User: Which surface of YdaS, a putative transcriptional regulator from Escherichia coli, does this antibody Fv cover?

Target: MKKENYSFKQACAVVGGQSAMARLLGVSPPSVNQWIKGVRQLPAERCPAIERATRGEVLCEELRPDIDWSYLRRSACCSQNMSVKQLNDSNKSSFDHT

Starting design: VH: EVQLVQSGAEVKKPGSSVKVSCKASGYTSTSSTDSWVRQAPGQGLEWMGVIYPFFGMANYAQKFQGRVTITADESTSTAYMELSSLRSEDTAVYYCARTVYTRGNQEDYWGQGTLVTVSS VL: NFMLTQPHSVSESPGKTVTISCTRSSGKIEYFDVQWYQQRPGSAPTTVIYEDDKRASGVPDRFSGSIDSSSNSASLTISGLKTEDEADYYCQSSDEYTHGDVFGGGTKLTVL

This is the structural model for those sequences.
Amino acid sequence: MKKENYSFKQACAVVGGQSAMARLLGVSPPSVNQWIKGVRQLPAERCPAIERATRGEVLCEELRPDIDWSYLRRSACCSQNMSVKQLNDSNKSSFDHT
Amino acid sequence: EVQLVQSGAEVKKPGSSVKVSCKASGYTSTSSTDSWVRQAPGQGLEWMGVIYPFFGMANYAQKFQGRVTITADESTSTAYMELSSLRSEDTAVYYCARTVYTRGNQEDYWGQGTLVTVSS
Amino acid sequence: NFMLTQPHSVSESPGKTVTISCTRSSGKIEYFDVQWYQQRPGSAPTTVIYEDDKRASGVPDRFSGSIDSSSNSASLTISGLKTEDEADYYCQSSDEYTHGDVFGGGTKLTVL
């Protein structure tokens, strides 16, 4: 039984289709197709690059909802915010990318 | 709802270039692509290339690499295909096709076609 | 590079069912979406099927697409044939290496 990854399919649509996403990620078109169709699970490690490629229109949380992204974002955001996030690094909780 | 209107027919000499335009109503979205397909008289469809406006990249069929340039002007909602070093074998109807992606679906639109005749 | 092979022509009577095949020469057809286009004489193509089996907007239910992994082929099936279905039909899929598109040679459907 296969279940489509509709969020990843949406991400492909945002960038201009499966071939466009394959080029952006440096993977073969069959890999993109298989991830959409659920033949293979979309690797979690690719989700940040996909979120970036869509300019944040499709989030890691949507692509792999089974992963605790809120935890990962706090750790990464706090580490990276020490020099990059000049105006709100100290305001409150860590930067959240949505 | 989207309508693609292409530029008019052209007669060209061998060795020259042609630039065909394709104006789309509402073509300002980065969630679309513009493809170019040609059809020689009595022949089938032949893919020439595509532009991905989201990141400004084009992909061309190997047969046309070096002779074709596909561009888009978002301010006028117009895509262009330019084919250089024309030969008699380039006589064909040239079509633009726009794929617009929506959640879970896609919509395809085709222009009316542009006849380009290459003759001496 | 790969090819999509279609029969040159098919014919069938009104009200009957016709199937047009599209066989991929290399790479597994199920790993690449298949589209089907209709072209009536003197007209631009229109999309009938996308993503293997999804009907484009306005396309009647009697048009259906399918994939057969064992024969590495796609099929367009038209049931309840009408005279207005008389057209050329093209399948299309993508290349693994160039990321470009390839059309089948086209099939002329005659409705007698």

Model: It covers several helices and their connecting loops. The heavy chain lies over a largely nonpolar patch around target Val15, Gly16, Ala20 and Leu24, while the light chain meets target Pro29, Pro30, Lys9 and Lys37. Numbering is sequential along each chain. All structures and binding effects here are computed, and none has been tested experimentally.

User: What do light Tyr31Gly and Ser94Thr do?

Model: This mutant comes out ahead in the prediction and becomes the parent for further changes. Removing the CDR-L1 ring gives up packing against target Pro30 and Gln34, while neighboring light Phe32 gains target Pro29. Light position 94 only grazes target Ser19 either way. Glycine may let the loop settle differently, but neither change is isolated.

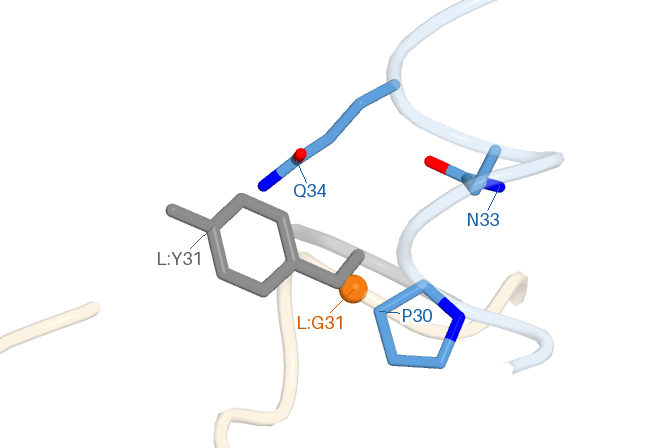
Light Tyr31Gly is shown with the old side chain gray, the new residue orange, and target Pro30, Asn33 and Gln34 blue. These views use one predicted model apiece and draw its polar contacts as dashes; the text follows the consensus of the predictions, so the two can differ.

User: What about heavy Gly104Val with light His99Tyr?

Model: The pair is predicted to boost binding, and both are carried forward. Light Tyr99 keeps histidine's contacts with target Ala22, Arg23 and Pro29, and a hydrogen bond to the target Val27 backbone replaces one to Ser19. Heavy Val104 merely brushes target Gln10. Tyrosine's longer reach is a plausible explanation, though valine may contribute.

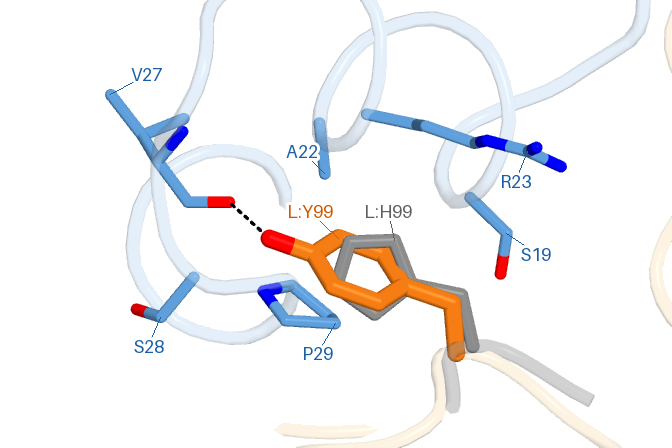
Light His99Tyr is shown with target Ala22, Arg23, Val27 and Pro29.

User: And heavy Phe55Ile with light Glu51Tyr?

Model: They are predicted to be tolerated, without gain, so the parent stays. In CDR-H2, isoleucine still covers target Val15 and Leu24 but loses Ala53. In CDR-L2, tyrosine gives up the salt bridge to target Lys9, which therefore seems dispensable here.

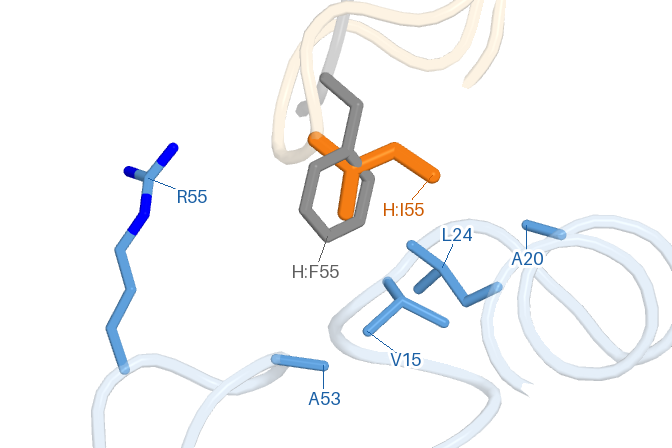
Heavy Phe55Ile appears beside target Val15, Leu24 and Ala53.

User: How do heavy Phe54Arg and Met57Leu fare?

Model: They come out level in the prediction and are not kept. Arginine trades aromatic packing for hydrogen bonds to the target Val14 and Thr54 backbones and a salt bridge to target Glu57, but sits near positively charged target Arg55. Leucine loosens contact with target Arg23 and Leu24. Gains and losses may cancel.

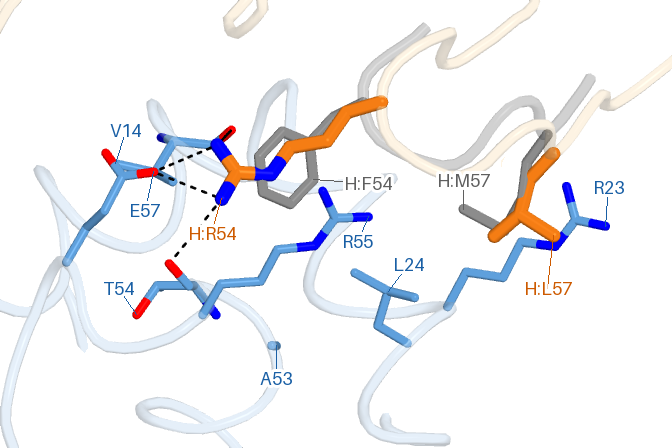
Heavy Phe54Arg and Met57Leu are drawn with target Val14, Arg23, Arg55 and Glu57.

User: What happens with light Glu30Gly and Phe32Val?

Model: The pair is computed to be neutral, leaving the parent in place. Light position 30 hardly reaches target Asn33 and Lys37 with either residue. Valine rests against target Pro29 and Pro30 as phenylalanine does, suggesting that a ring is unnecessary.

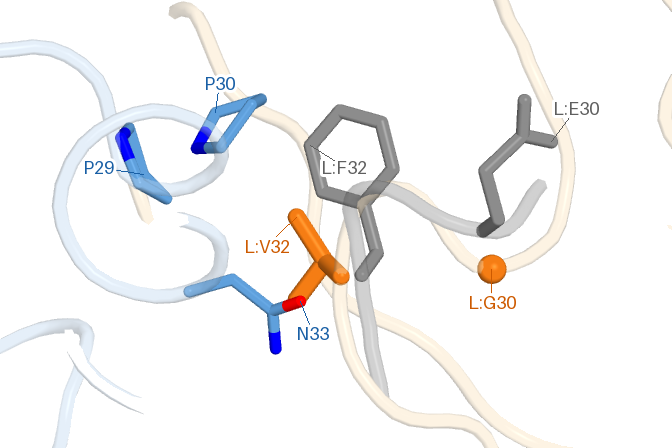
Light Glu30Gly and Phe32Val appear with target Pro29, Pro30 and Asn33.

User: And light Asp33Asn alone?

Model: It is predicted to be tolerated but is not adopted. The neutral amide keeps the hydrogen bond to target Asn33, losing the one to Gln18 and the salt bridge to Lys37. The contacts do not explain why this costs so little.

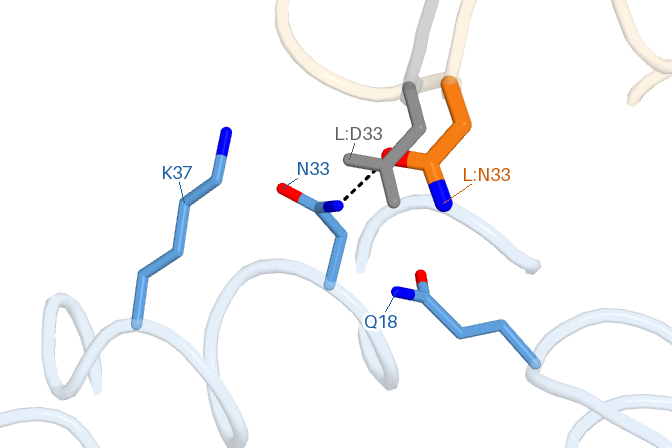
Light Asp33Asn is shown with target Gln18, Asn33 and Lys37.

User: What does light Phe32Asn do?

Model: It is computed to be slightly favorable and joins the parent. Asparagine stays against target Pro30 and releases Pro29. A small polar residue may suit this spot, though no new contact accounts for the gain.

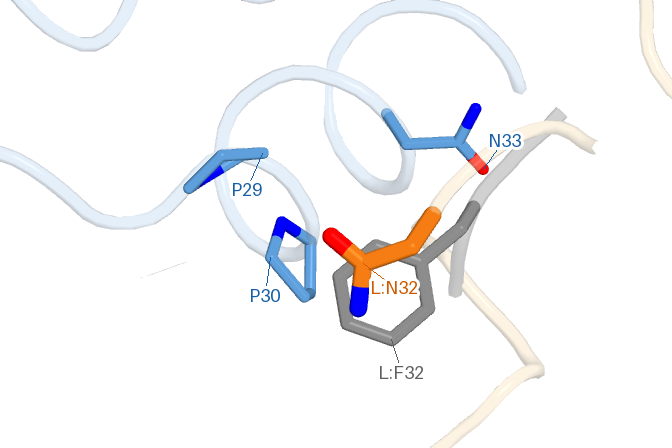
Light Phe32Asn appears beside target Pro29, Pro30 and Asn33.

User: How about heavy Tyr52Thr with light Gly31Ser?

Model: This mutant comes out far behind in the prediction and is dropped. Tyrosine lies against target Gly16 and Ala20, which threonine scarcely reaches, and nearby heavy Phe54 loses target Val14, Thr54 and its backbone hydrogen bond to Arg55. Light Ser31 adds contact with target Pro30. The missing ring may unsettle CDR-H2, although serine could share the blame.

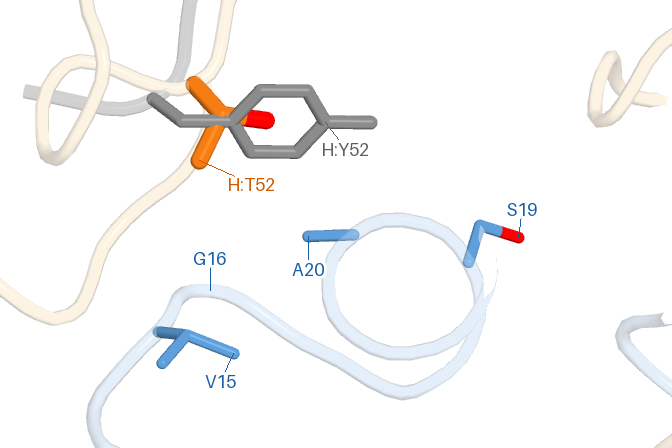
Heavy Tyr52Thr is drawn with target Val15, Gly16 and Ala20.

User: And heavy Phe54Gln with Asn59Tyr?

Model: Predicted binding is about unchanged, so the parent stands. Glutamine only skims target Val14, Val15 and Arg55, where phenylalanine sits snugly. Heavy Tyr59 now leans on target Arg23, perhaps compensating.

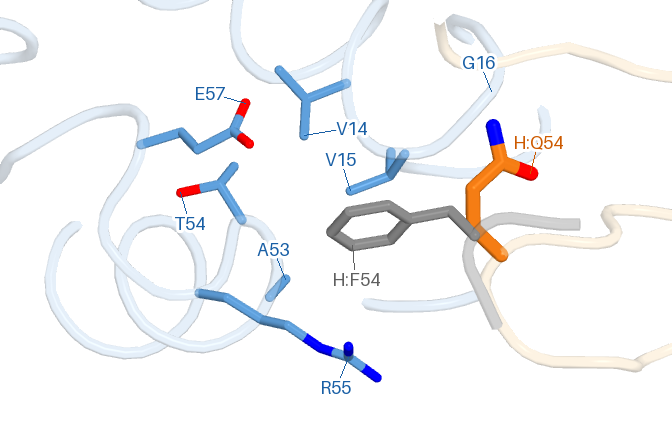
Heavy Phe54Gln appears with target Val14, Val15 and Arg55.

User: What about heavy Phe54Leu with light Asn32Phe?

Model: They are predicted to diminish binding slightly and are set aside. Leucine retains target Val14 and Val15 but loses Thr54 and Arg55. Light Phe32 regains target Pro29, yet it undoes the earlier slight improvement, which alone might explain the result.

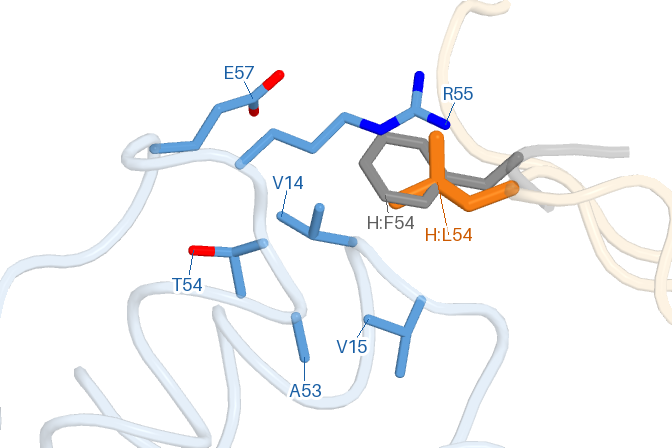
Heavy Phe54Leu is shown with target Val14, Val15, Thr54 and Arg55.

User: How do light Asn32Tyr and Asp33Gln fare?

Model: The pair is computed to be unfavorable and is discarded. Tyrosine spans target Pro29 and Pro30, while glutamine touches target Gln18 without aspartate's hydrogen bonds or salt bridge. Since asparagine is tolerated at light position 33, added bulk or the lost bond to target Asn33 seems a likelier cause than charge.

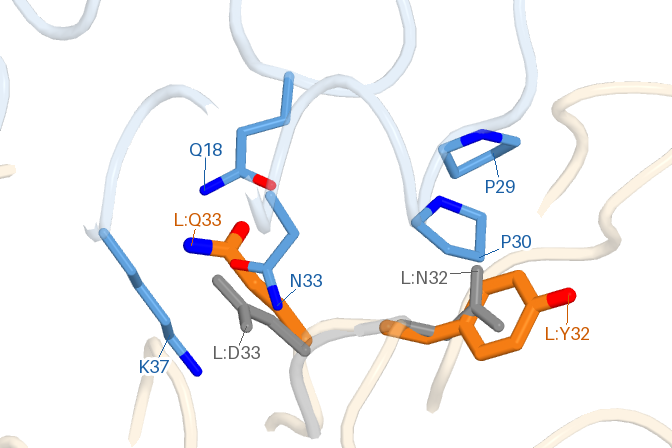
Light Asn32Tyr and Asp33Gln appear with target Gln18, Pro30, Asn33 and Lys37.

User: And heavy Phe55Tyr with Asn59Gln?

Model: They come out behind in the prediction, so neither is kept. Tyrosine adds a hydrogen bond to the target Ala53 backbone, and glutamine adds one to target Arg23. However, heavy Tyr52, Phe54 and Met57 lose packing against target Gly16, Val15 and Arg23, respectively, which may outweigh the new bonds.

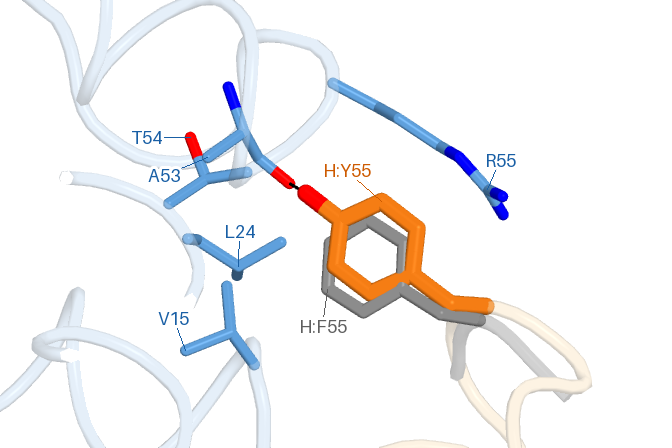
Heavy Phe55Tyr is drawn with target Val15, Leu24 and Ala53.

User: What do heavy Phe54Arg and Met57Leu do in the present parent?

Model: Again they are predicted to be tolerated and are not retained. Arginine pairs with target Glu57 beside the like charge of Arg55, while leucine loosens methionine's contact with target Arg23, probably a similar trade.

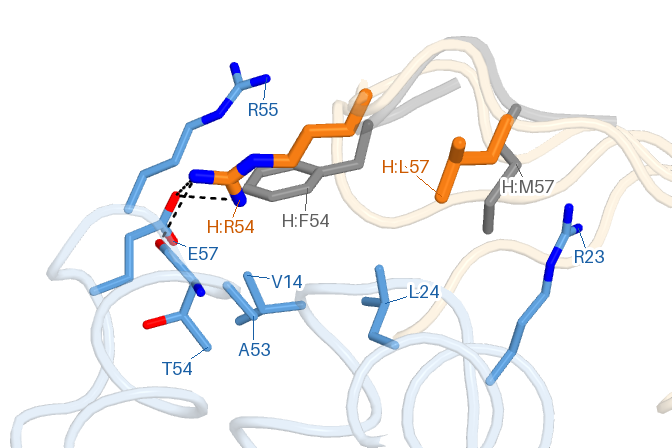
Heavy Phe54Arg and Met57Leu appear with target Arg23, Thr54, Arg55 and Glu57.

User: What about heavy Tyr101Phe?

Model: It comes out even in the prediction, and tyrosine stays. This CDR-H3 ring still covers target Ala13, Gly16 and Gly17, so the lost hydrogen bond to the Gly16 backbone appears to matter little.

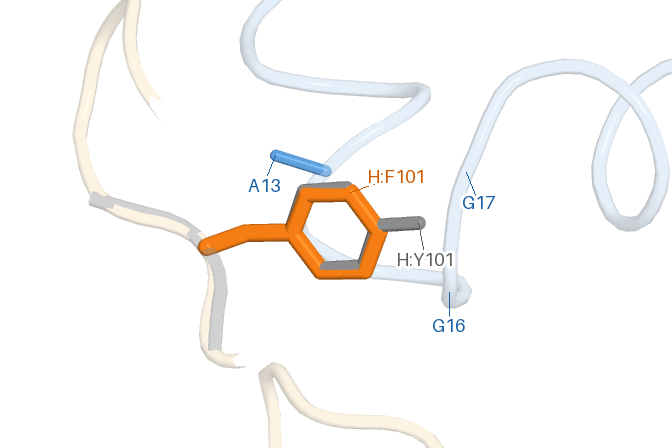
Heavy Tyr101Phe is shown with target Ala13, Gly16 and Gly17.

User: And light Lys54Trp with Tyr99Phe?

Model: Together they are predicted to be damaging and are left out. Tryptophan removes a like charge near target Lys9 but makes little contact. Phenylalanine keeps tyrosine's packing and adds target Ser19, yet cannot bond to the target Val27 backbone. That hydroxyl may matter, though its effect is not isolated.

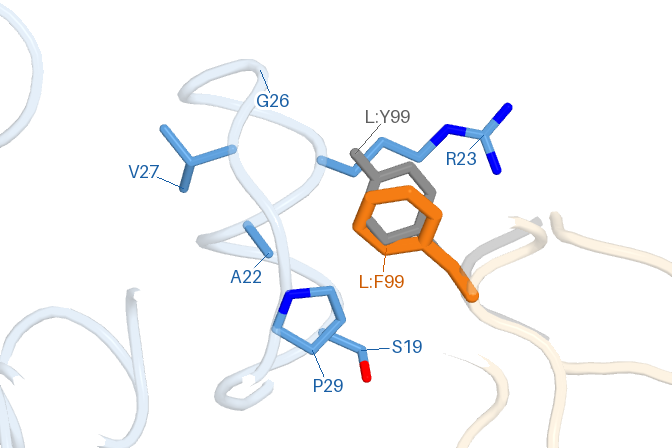
Light Tyr99Phe appears with target Ser19, Arg23, Val27 and Pro29.

User: How does heavy Ser31Asn fare?

Model: It comes out slightly behind in the prediction, so serine remains. In CDR-H1, asparagine reaches target Val14 and bonds to its backbone, but CDR-H2 loses contacts with target Gly16, Val15 and Arg23. The local gain may displace the neighboring loop.

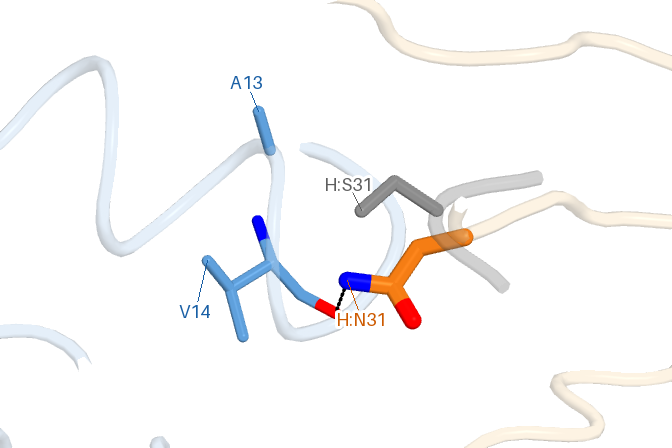
Heavy Ser31Asn is drawn beside target Ala13 and Val14.

User: What about heavy Phe54Asn with light Asn32Lys?

Model: This mutant is computed to be strongly unfavorable and is dropped. The parent's residues meet the target Val14 and Pro30 regions, respectively, but the mutant has no reliably modeled binding arrangement, so contacts cannot explain the loss or assign blame.

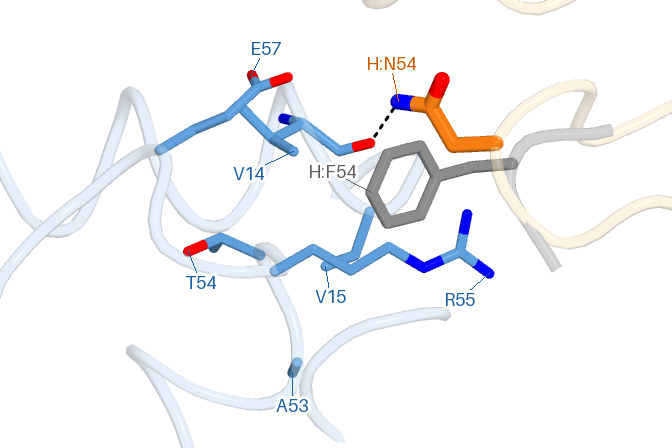
Heavy Phe54Asn is shown with target Val14, Val15 and Arg55.

User: And heavy Phe54Trp with light Asn32Ile?

Model: The pair is predicted to be tolerated, with the parent unchanged. Tryptophan preserves phenylalanine's contacts and bonds to the target Ala53 backbone, and isoleucine adds target Pro29. Heavy Phe55 loses target Val15 and Ala53, possibly offsetting this.

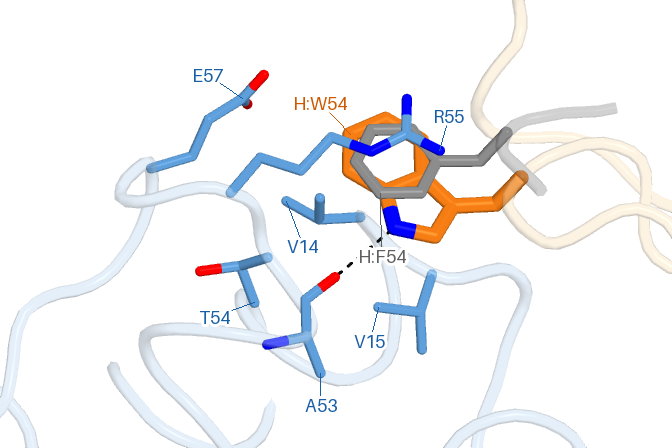
Heavy Phe54Trp appears with target Val14, Val15, Ala53 and Arg55.

User: What does heavy Thr102Leu do?

Model: It is computed to be neutral and is not kept. Either residue only brushes target Ala13, so the extra hydrophobic bulk probably has little to cover.

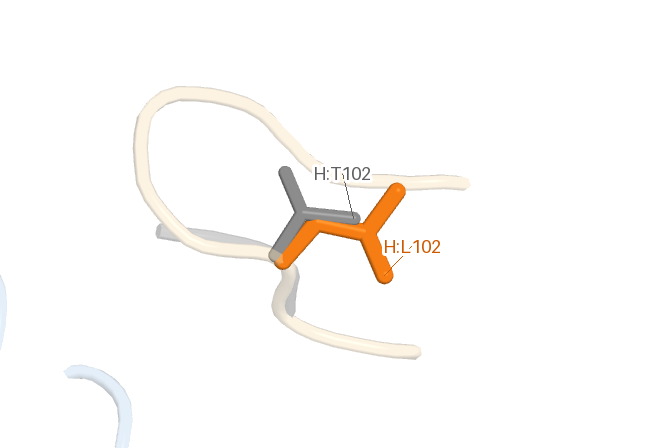
Heavy Thr102Leu is shown with no target residue close enough to draw.

User: Which design is best overall, and what does this target want?

Model: The best carries heavy Gly104Val and light Tyr31Gly, Phe32Asn, Ser94Thr and His99Tyr. It comes out far ahead of the start in the prediction, with a confidently modeled interface.

Final design: VH: EVQLVQSGAEVKKPGSSVKVSCKASGYTSTSSTDSWVRQAPGQGLEWMGVIYPFFGMANYAQKFQGRVTITADESTSTAYMELSSLRSEDTAVYYCARTVYTRVNQEDYWGQGTLVTVSS VL: NFMLTQPHSVSESPGKTVTISCTRSSGKIEGNDVQWYQQRPGSAPTTVIYEDDKRASGVPDRFSGSIDSSSNSASLTISGLKTEDEADYYCQSTDEYTYGDVFGGGTKLTVL

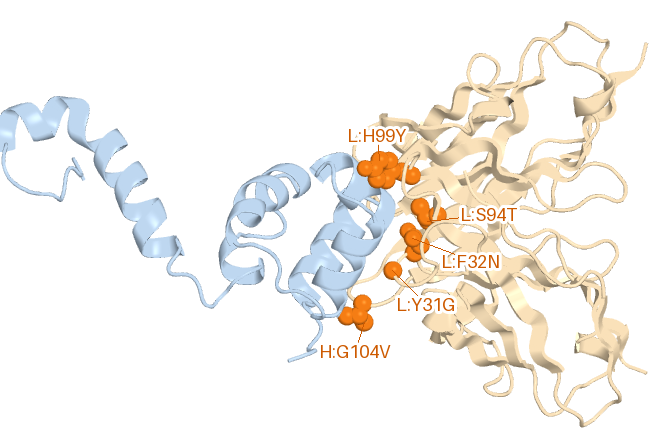
The final complex shows the target pale blue, the binder pale orange, and side chains that differ from the start as orange spheres.

The predictions favor aromatic rings at heavy positions 52 and 101, over the small residues around target Gly16, and a nonpolar side chain at heavy 55 against target Val15 and Leu24. Heavy 54 suits phenylalanine, with tryptophan, arginine and glutamine tolerated in paired changes.

On the light chain, they favor glycine at 31 and asparagine at 32 beside the target prolines, aspartate or asparagine at 33 bonding to target Asn33, and tyrosine at 99 reaching the target Val27 backbone.

They argue against shrinking heavy Tyr52, combining heavy Asn54 with light Lys32, enlarging light 32 and 33 together, or removing the light Tyr99 hydroxyl, though all these warnings rest on paired changes. They also disfavor adding hydrogen bonds at the expense of CDR-H2 packing across target Val15, Gly16 and Arg23.